# Reshaping a nanobody against a helix-turn-helix regulator

The surface we are looking at belongs to a helix-turn-helix transcriptional regulator from Campylobacterales. The starting nanobody covered a largely hydrophobic stretch of its first helix, the turn just after it, part of a later helix and the loop near the C-terminus.

The target: MEAYQKIKMIRKILGLSQEEFASKIGMKQRNYSYLENGQYELSYRVLRSIIETYDVNLCWFWYGKGEMFCK

The starting nanobody: QVQLQESGGGLVQAGGSLRLSCAASGNISSDNSMGWYRQAPGKEREFVASIIRTGRTRYADSVKGRFTISRDNAKNTVYLQMNSLKPEDTAVYYCAVIQVIYGGGGELKEYWGQGTQVTVSS

Predicted structure:
Amino acid sequence: MEAYQKIKMIRKILGLSQEEFASKIGMKQRNYSYLENGQYELSYRVLRSIIETYDVNLCWFWYGKGEMFCK
Amino acid sequence: QVQLQESGGGLVQAGGSLRLSCAASGNISSDNSMGWYRQAPGKEREFVASIIRTGRTRYADSVKGRFTISRDNAKNTVYLQMNSLKPEDTAVYYCAVIQVIYGGGGELKEYWGQGTQVTVSS
Repeated sequence: MEAYQKIKMIRKILGLSQEEFASKIGMKQRNYSYLENGQYELSYRVLRSIIETYDVNLCWFWYGKGEMFCK
Repeated sequence: QVQLQESGGGLVQAGGSLRLSCAASGNISSDNSMGWYRQAPGKEREFVASIIRTGRTRYADSVKGRFTISRDNAKNTVYLQMNSLKPEDTAVYYCAVIQVIYGGGGELKEYWGQGTQVTVSS
């Protein structure tokens, strides 16, 4: 799975719209839409914001190990 | 495949309470969301509440403060405690599960229950 596909899965499992998800990480919805569709490079800053905002498990994100969210 | 069975609906007076339950069975992945939607006659199905395995919740504005969603992960069961019920809460309530399927490259699957009727009389 590509990083942008994992980000979309995170959003969908949380049940958030692109606008809701993007607003909580300080992104405009249009830019987030490009990110989620693989049309925009994922920066370290944006990735860090997603992980910290939504409690994403980094081992899951990088290695596919464990559950999507930190307990 | 995932099968969902709702229970706990019924007829209640305005101001009353009901508790809905939904048991999920079958092939449940650990990365899922469980939730409730409702549909009143002549209206579109609308989101009510959801909860992920780690306990993070979401609520529609119309039910915040009155409804509480919870889940029992060991039983794969989600609950909706509905307090201070109003006639506008009258609807068929549907349980939903959204989960990640990791085979092939990953995908999301949605599963829906048959629905349970909630009727709130004035």

Every structure here was a prediction, and every effect on binding was computed from those models, not measured. Residues are numbered sequentially along each chain, without an antibody numbering scheme.

At the outset, the nanobody's CDR1 lay against target Ile13, Glu67 and Met68. CDR2 reached from Ile13 through Leu16 and across to Thr53, Tyr54, Glu67 and Phe69, while CDR3 met Met1, Met9, Lys12, Ile13 and Trp60. A script chose the substitutions, and each variant was built on and compared with the best design up to that point, which I'll call the working design.

## 1. E110D

The first variant carried E110D in CDR3, and predicted affinity stayed about the same. Neither the glutamate nor the shorter aspartate made a steady contact with the target, and the charge was conserved. Elsewhere, binder Thr54 settled against target Phe69 and binder Arg58 gained a hydrogen bond to the backbone of target Leu14, with no evident benefit. The starting sequence remained the working design.

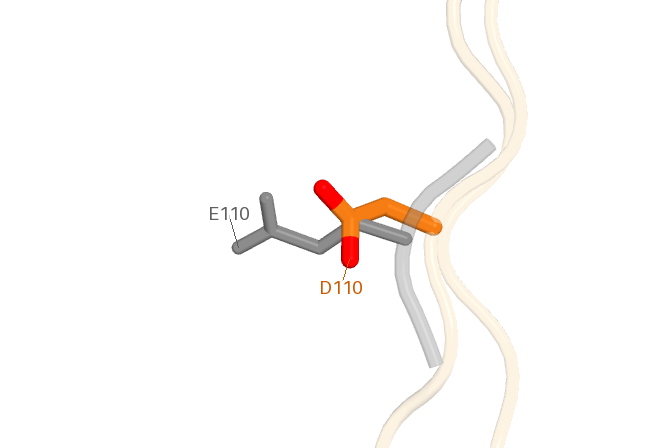
The site of E110D, with no target residue near enough to draw; in these close-ups the old side chain is gray, the new one orange and target residues blue. Here and below, any dashes link polar atoms that lie close in one sampled model; the text follows the consensus of the predictions, so the two can differ.

## 2. S30N and V100Q

With S30N in CDR1 and V100Q in CDR3, the modelled interface deteriorated sharply. Binder Ser30 had rested on target Glu67, and binder Val100 on target Met9 and Ile13. The variant could not be placed with confidence, so we have no new contacts to inspect. A polar amide is plausibly a poor replacement for valine between two hydrophobic side chains, but the asparagine may have contributed too. Both were dropped.

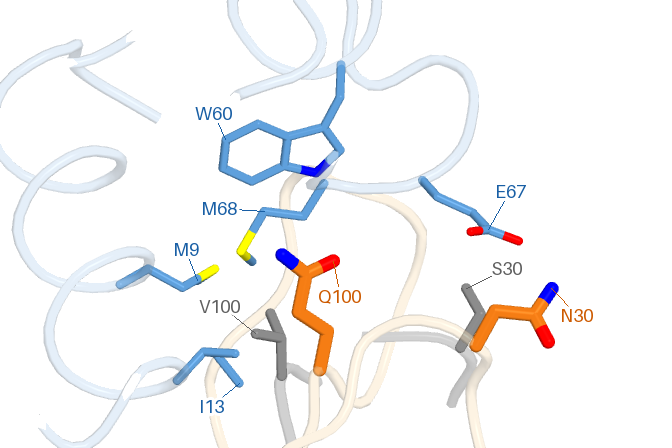
V100Q and S30N, shown with target Met9, Ile13, Trp60, Glu67 and Met68.

## 3. S33L and E107D

Pairing S33L in CDR1 with E107D in CDR3 was predicted to diminish binding severely. Binder Ser33 had packed against target Ile13 and hydrogen-bonded to its backbone, whereas binder Glu107 only grazed target Met9. Again, no reliable pose emerged. I would suspect the leucine, which needs far more room than serine, although this pair could not separate the two effects. Neither was kept.

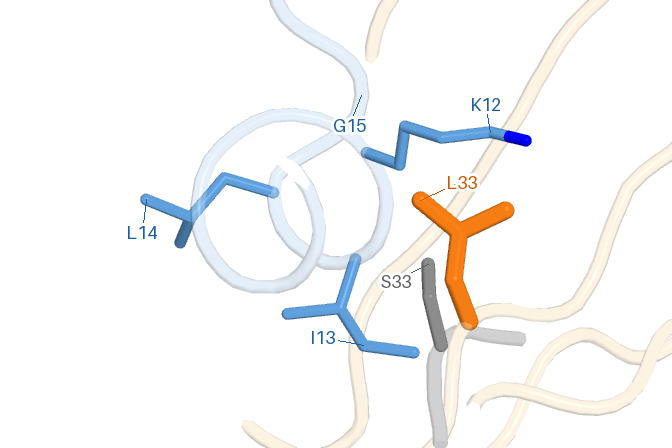
S33L beside target Lys12, Ile13, Leu14 and Gly15.

## 4. S50M and R58P

Next came two CDR2 substitutions, S50M and R58P, and predicted affinity fell steeply. Binder Ser50 had only brushed target Leu14, but binder Arg58 had lain along target Gly15 and Leu16, hydrogen-bonding to the Gly15 backbone. Proline has no hydrogen to donate and can distort a strand, and methionine adds bulk. Either might explain why the model no longer settled on a trustworthy binding mode. The working design was unchanged.

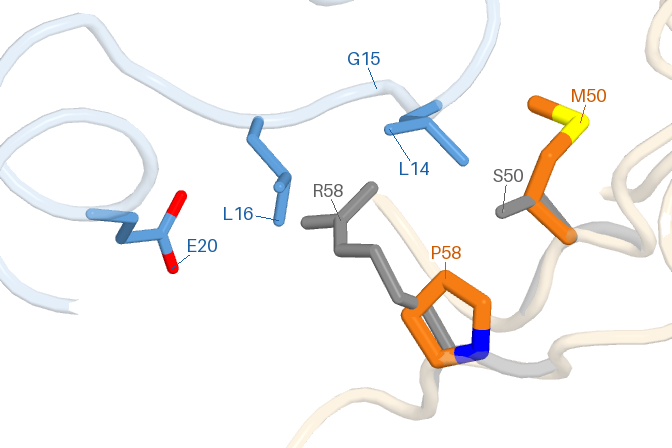
R58P and S50M, with the variant laid onto the earlier design's pose, near target Leu14, Gly15, Leu16 and Glu20.

## 5. S30I and I98R

The modelled interface improved when S30I in CDR1 was combined with I98R in CDR3. Binder Ile30 packed on target Glu67, as the serine had. At binder position 98, an isoleucine that hardly reached target Ile13 became an arginine that hydrogen-bonded to the backbone of target Lys12. Carbonyls near the end of a helix often lack partners, which may suit a long donor like arginine.

Binder Ile52 lost its packing on target Ile13, and the two extra contacts of variant 1 reappeared. The arginine's bond is an appealing explanation, but neither substitution was tested alone. Both entered the working design.

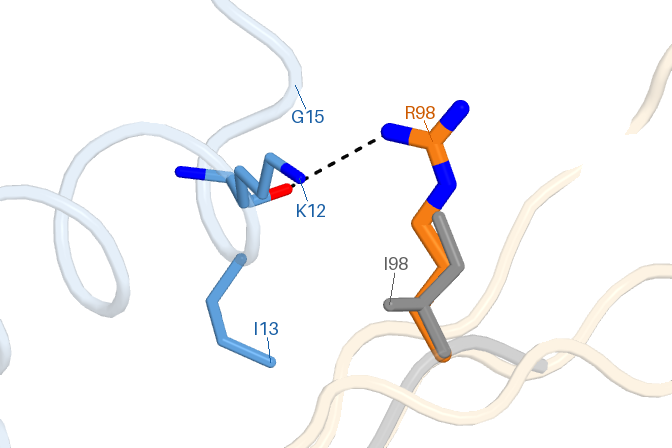
I98R with target Lys12, Ile13 and Gly15.

## 6. S33G and R53L

Predicted affinity decreased greatly with S33G in CDR1 and R53L in CDR2. Glycine removed the binder side chain that had touched target Ile13, and leucine removed the positive charge that had formed a salt bridge with target Glu67. The resulting pose was too uncertain to interpret. With two separate attachments altered at once, we cannot say which mattered more, and both substitutions were discarded.

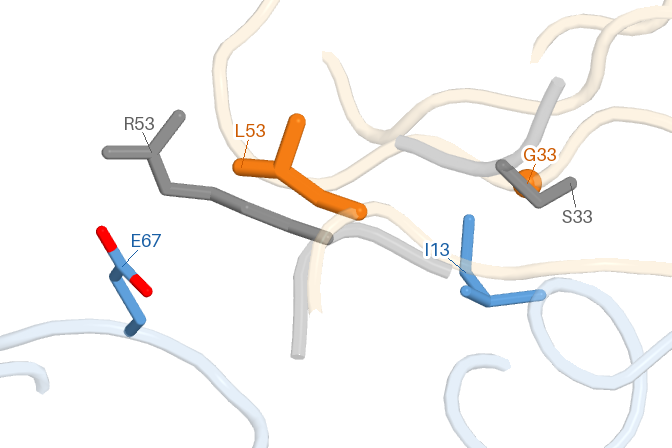
S33G and R53L, with target Ile13 and Glu67.

## 7. S33A

On its own, S33A in CDR1 was predicted to boost binding. The alanine gave up serine's hydrogen bond to the backbone of target Ile13 but still packed against that residue, and binder Arg98 now bonded to the Ile13 backbone. My reading is that a methyl group suited this hydrophobic spot, and that the hydroxyl was dispensable with another donor nearby. Ala33 joined the working design.

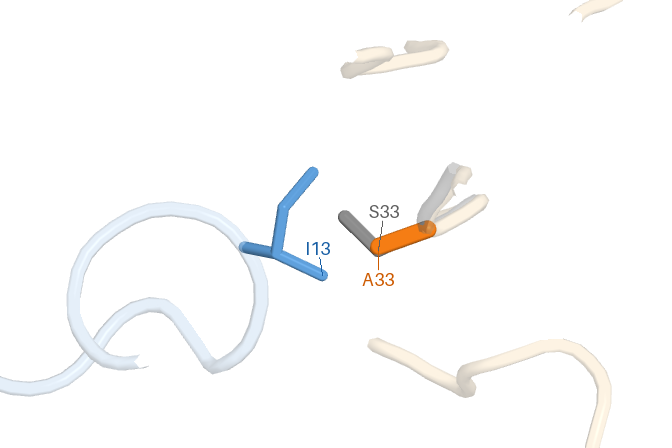
S33A next to target Ile13.

## 8. E107R and E110D

Two CDR3 substitutions, E107R and E110D, left predicted affinity essentially level. Binder residue 107 skimmed target Met9 whether negative or positive, and residue 110 still had no steady partner. The hydrogen bond from binder Arg98 to target Ile13 disappeared without apparent cost, so that bond was probably not the whole explanation for variant 7. The pair was not retained.

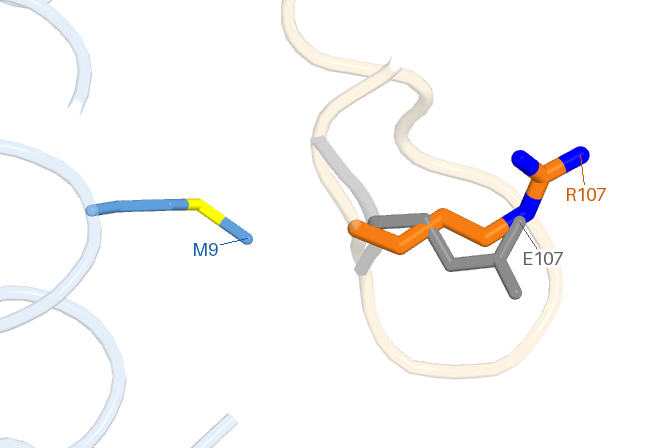
E107R near target Met9.

## 9. A33D

Back in CDR1, A33D made predicted affinity fall a long way. The aspartate packed on target Ile13 just as the alanine had, so the contacts alone did not explain the loss. Chemistry offers a likely reason: a carboxylate is costly to strip of water, and a hydrophobic side chain with nearby backbone carbonyls gives it little in return. The working design kept Ala33.

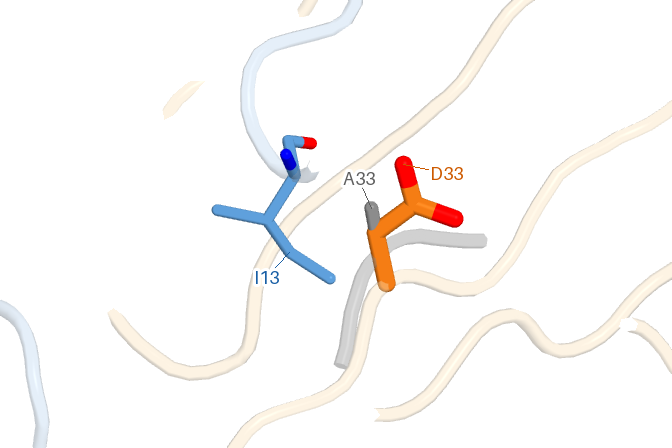
A33D against target Ile13.

## 10. G103E and E110D

Predicted affinity rose with G103E and E110D, both in CDR3. Neither binder position held a steady target contact before or after, and binder Arg98 lost its bond to the backbone of target Ile13, so the contacts did not account for the gain. E110D had made little difference in earlier backgrounds, which hints at Glu103, perhaps through loop shape or overall charge. G103E was never tried alone, however. Both were carried into the working design.

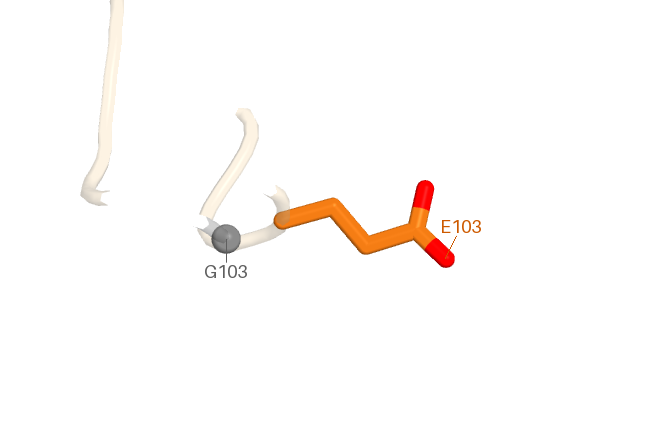
The site of G103E, with no target residue close enough to draw.

## 11. T57A and E107R

Combining T57A in CDR2 with E107R in CDR3 made no appreciable difference to the modelled interface. Binder position 57 had no lasting contact as threonine or alanine, and Arg107 touched target Met9 as lightly as the glutamate had. Reversing this charge for a second time suggested that the position was too peripheral for charge to matter much. Neither substitution was adopted.

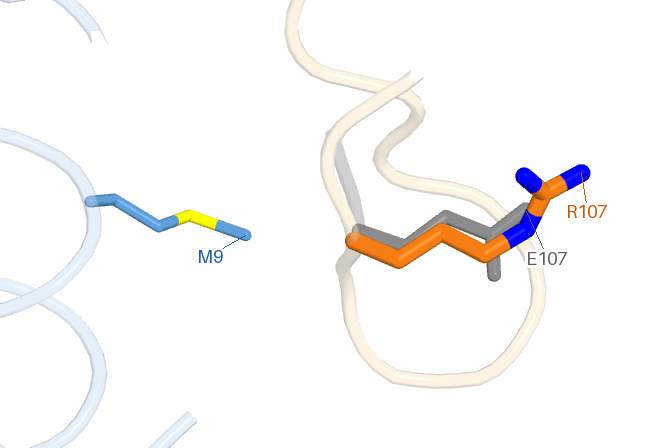
E107R alongside target Met9.

## 12. T57A and I101V

With T57A in CDR2 and I101V in CDR3, predicted affinity held steady. Neither position engaged the target consistently, before or after. Notice that binder residue 101 sat between Val100 and Tyr102, which both did. Neighbours in a loop can face quite different ways, which may be why trimming this one was tolerated. The working design stood.

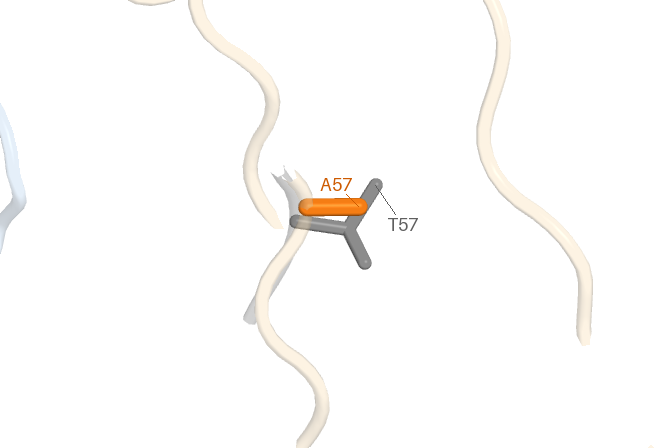
The site of T57A, with no target residue within drawing range.

## 13. D31Y and G106R

The modelled interface deteriorated markedly with D31Y in CDR1 and G106R in CDR3. Binder Asp31 had packed on target Glu67 and Met68 and hydrogen-bonded to the Met68 backbone. Tyrosine kept the packing and reached target Trp60, but its hydrogen bond went to the backbone of Gly66 instead. Binder Arg106 added a glancing contact with target Gln5 to those that glycine had with Met1 and Met9.

So the variant touched more of the target and fared much worse. The Met68 bond may have been valuable, or CDR3 may have needed the glycine's flexibility. Both substitutions were set aside.

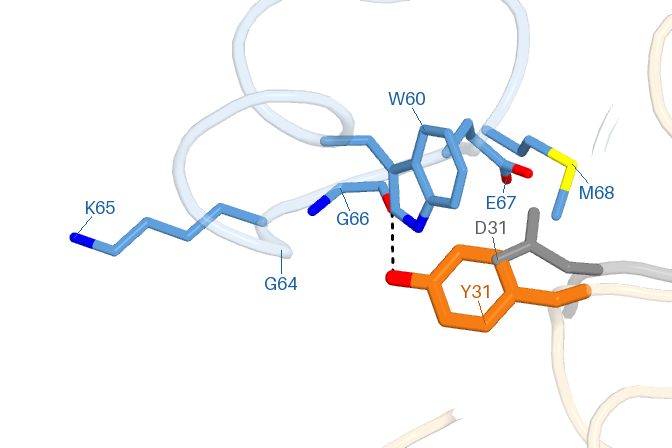
D31Y among target Trp60, Gly64, Lys65, Gly66, Glu67 and Met68.

## 14. A33L and R98K

Together, A33L in CDR1 and R98K in CDR3 were predicted to diminish binding substantially. The leucine still packed on target Ile13. The lysine merely rested against target Lys12, losing both the arginine's hydrogen bond to that backbone and its packing on Ile13. Binder Leu108 also came away from target Met9.

Binder Ile52 regained target Ile13 and binder Arg58 formed a salt bridge with target Glu20, but these did not compensate. Crowding at position 33 would fit variant 3 as well, though the lysine could equally have been responsible here. Ala33 and Arg98 stayed.

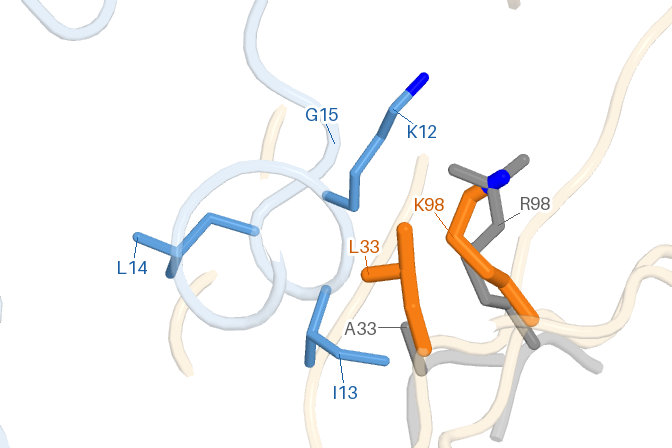
A33L and R98K, with target Lys12, Ile13, Leu14 and Gly15.

## 15. R58Y and G105L

For R58Y in CDR2 with G105L in CDR3, predicted affinity decreased drastically. Binder Arg58 had held the turn at target Gly15 and Leu16 through packing and a backbone hydrogen bond, while binder Gly105 lay just within reach of target Met1. The variant had no dependable pose. As in variant 4, a rigid ring may have been unable to do the flexible arginine's job, but both times a second substitution clouded the picture. This pair was dropped too.

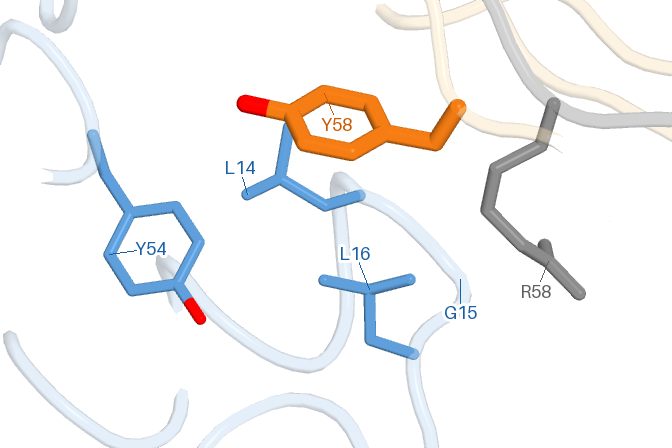
R58Y near target Leu14, Gly15, Leu16 and Tyr54.

## 16. T54Y

The single substitution T54Y, in CDR2, was predicted to diminish binding. Binder Thr54 had packed on target Phe69 and Lys71. The tyrosine kept both, added packing on target Glu67 and Cys70, and hydrogen-bonded to Glu67. Meanwhile, binder Arg53 lost its packing on that glutamate. The large ring may have intruded on an arrangement that already fitted, so its extra contacts brought no net gain. Threonine was retained.

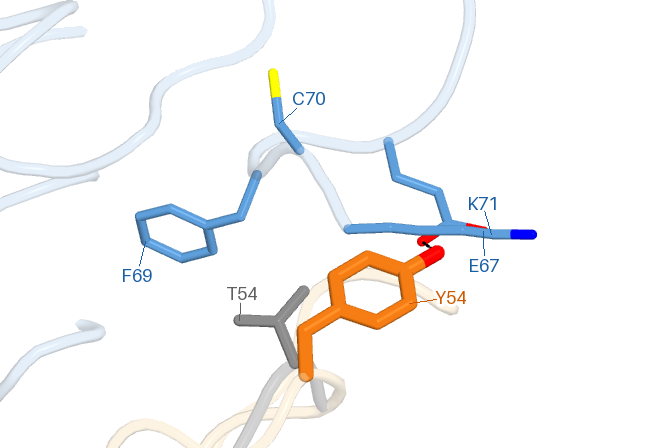
T54Y with target Glu67, Phe69, Cys70 and Lys71.

## 17. L108M

Predicted affinity barely moved with L108M in CDR3. Methionine packed on the same target residues as leucine, namely Met9, Lys12 and Ile13, while binder Tyr102 shifted its packing from target Met1 to Met9. This patch seemed to accept either of two hydrophobic side chains of similar size. With nothing gained, the working design kept leucine.

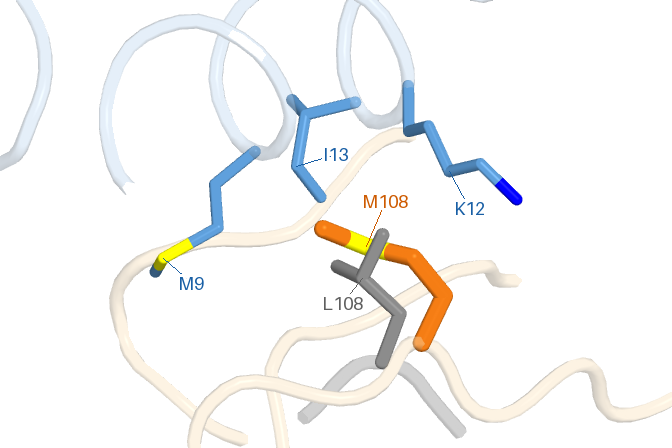
L108M against target Met9, Lys12 and Ile13.

## 18. T57A

Tried by itself, T57A in CDR2 left the modelled interface about as good as before. Neither side chain made a steady target contact. Binder Arg53 lost its packing on target Glu67, and binder Leu108 its packing on target Met9, without a clear penalty. That cautions us against blaming those same losses alone for variants 14 and 16. The substitution was not kept.

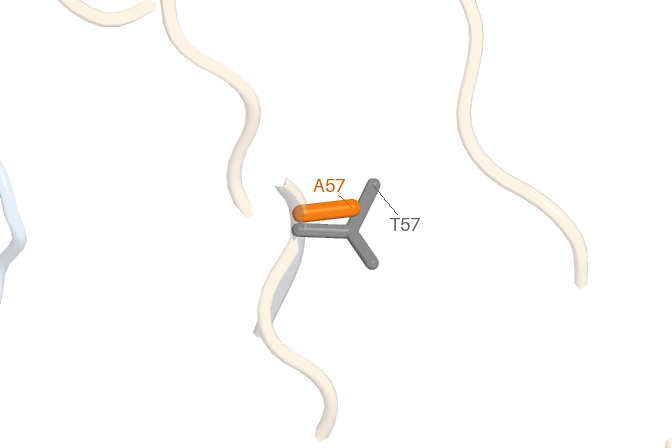
T57A, at a site with no target residue near enough to be shown.

## What the predictions favor

The best design overall was variant 10, carrying S30I, S33A, I98R, G103E and E110D. Its interface was modelled with confidence, and its predicted affinity was far higher than the starting nanobody's.

Its sequence: QVQLQESGGGLVQAGGSLRLSCAASGNISIDNAMGWYRQAPGKEREFVASIIRTGRTRYADSVKGRFTISRDNAKNTVYLQMNSLKPEDTAVYYCAVRQVIYEGGGELKDYWGQGTQVTVSS

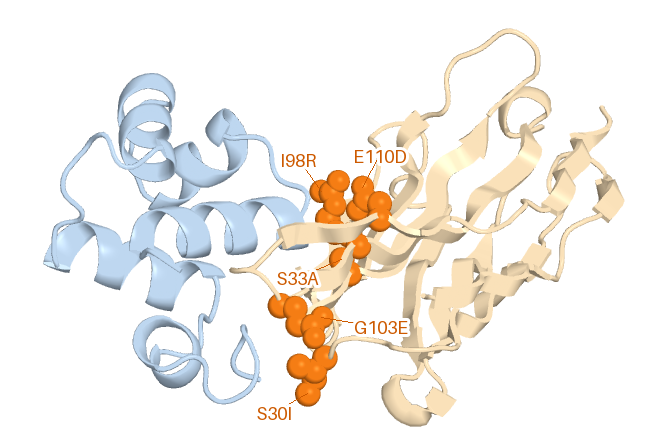
The whole final complex, with the target in pale blue, the binder in pale orange and the side chains that differ from the start as orange spheres.

So what does this target want? Around its Met9 and Ile13, the predictions favor hydrophobic side chains of modest size: alanine at binder position 33, valine at 100, and leucine or methionine at 108. The evidence was clearest at 33, where alanine outdid serine and aspartate was heavily penalized.

Around that patch, the favored design bonded to the target's backbone, with binder Arg98 reaching Lys12, Arg58 reaching Gly15, Arg56 reaching Thr53 and Asp31 reaching Met68. Binder Arg53 paired with target Glu67, Arg56 with target Asp55, and Tyr102 hydrogen-bonded to target Trp60. Binder Ile30 rested on target Glu67, while Ile52 and Thr54 covered target Phe69. These roles rest on modelled contacts, since most were changed only in pairs or never varied. Binder positions 57, 101, 107 and 110 tolerated what was tried, and Glu103 came with a gain that no contact explained.

The predictions argue against a negative charge at binder position 33 and a bulky ring at 54. More tentatively, they disfavor leucine or glycine at 33, a polar side chain at 100, and replacing Asp31, Arg53, Arg58 or Arg98. On this surface, they favor side chains that fit the available space over larger ones that simply touch more of the target.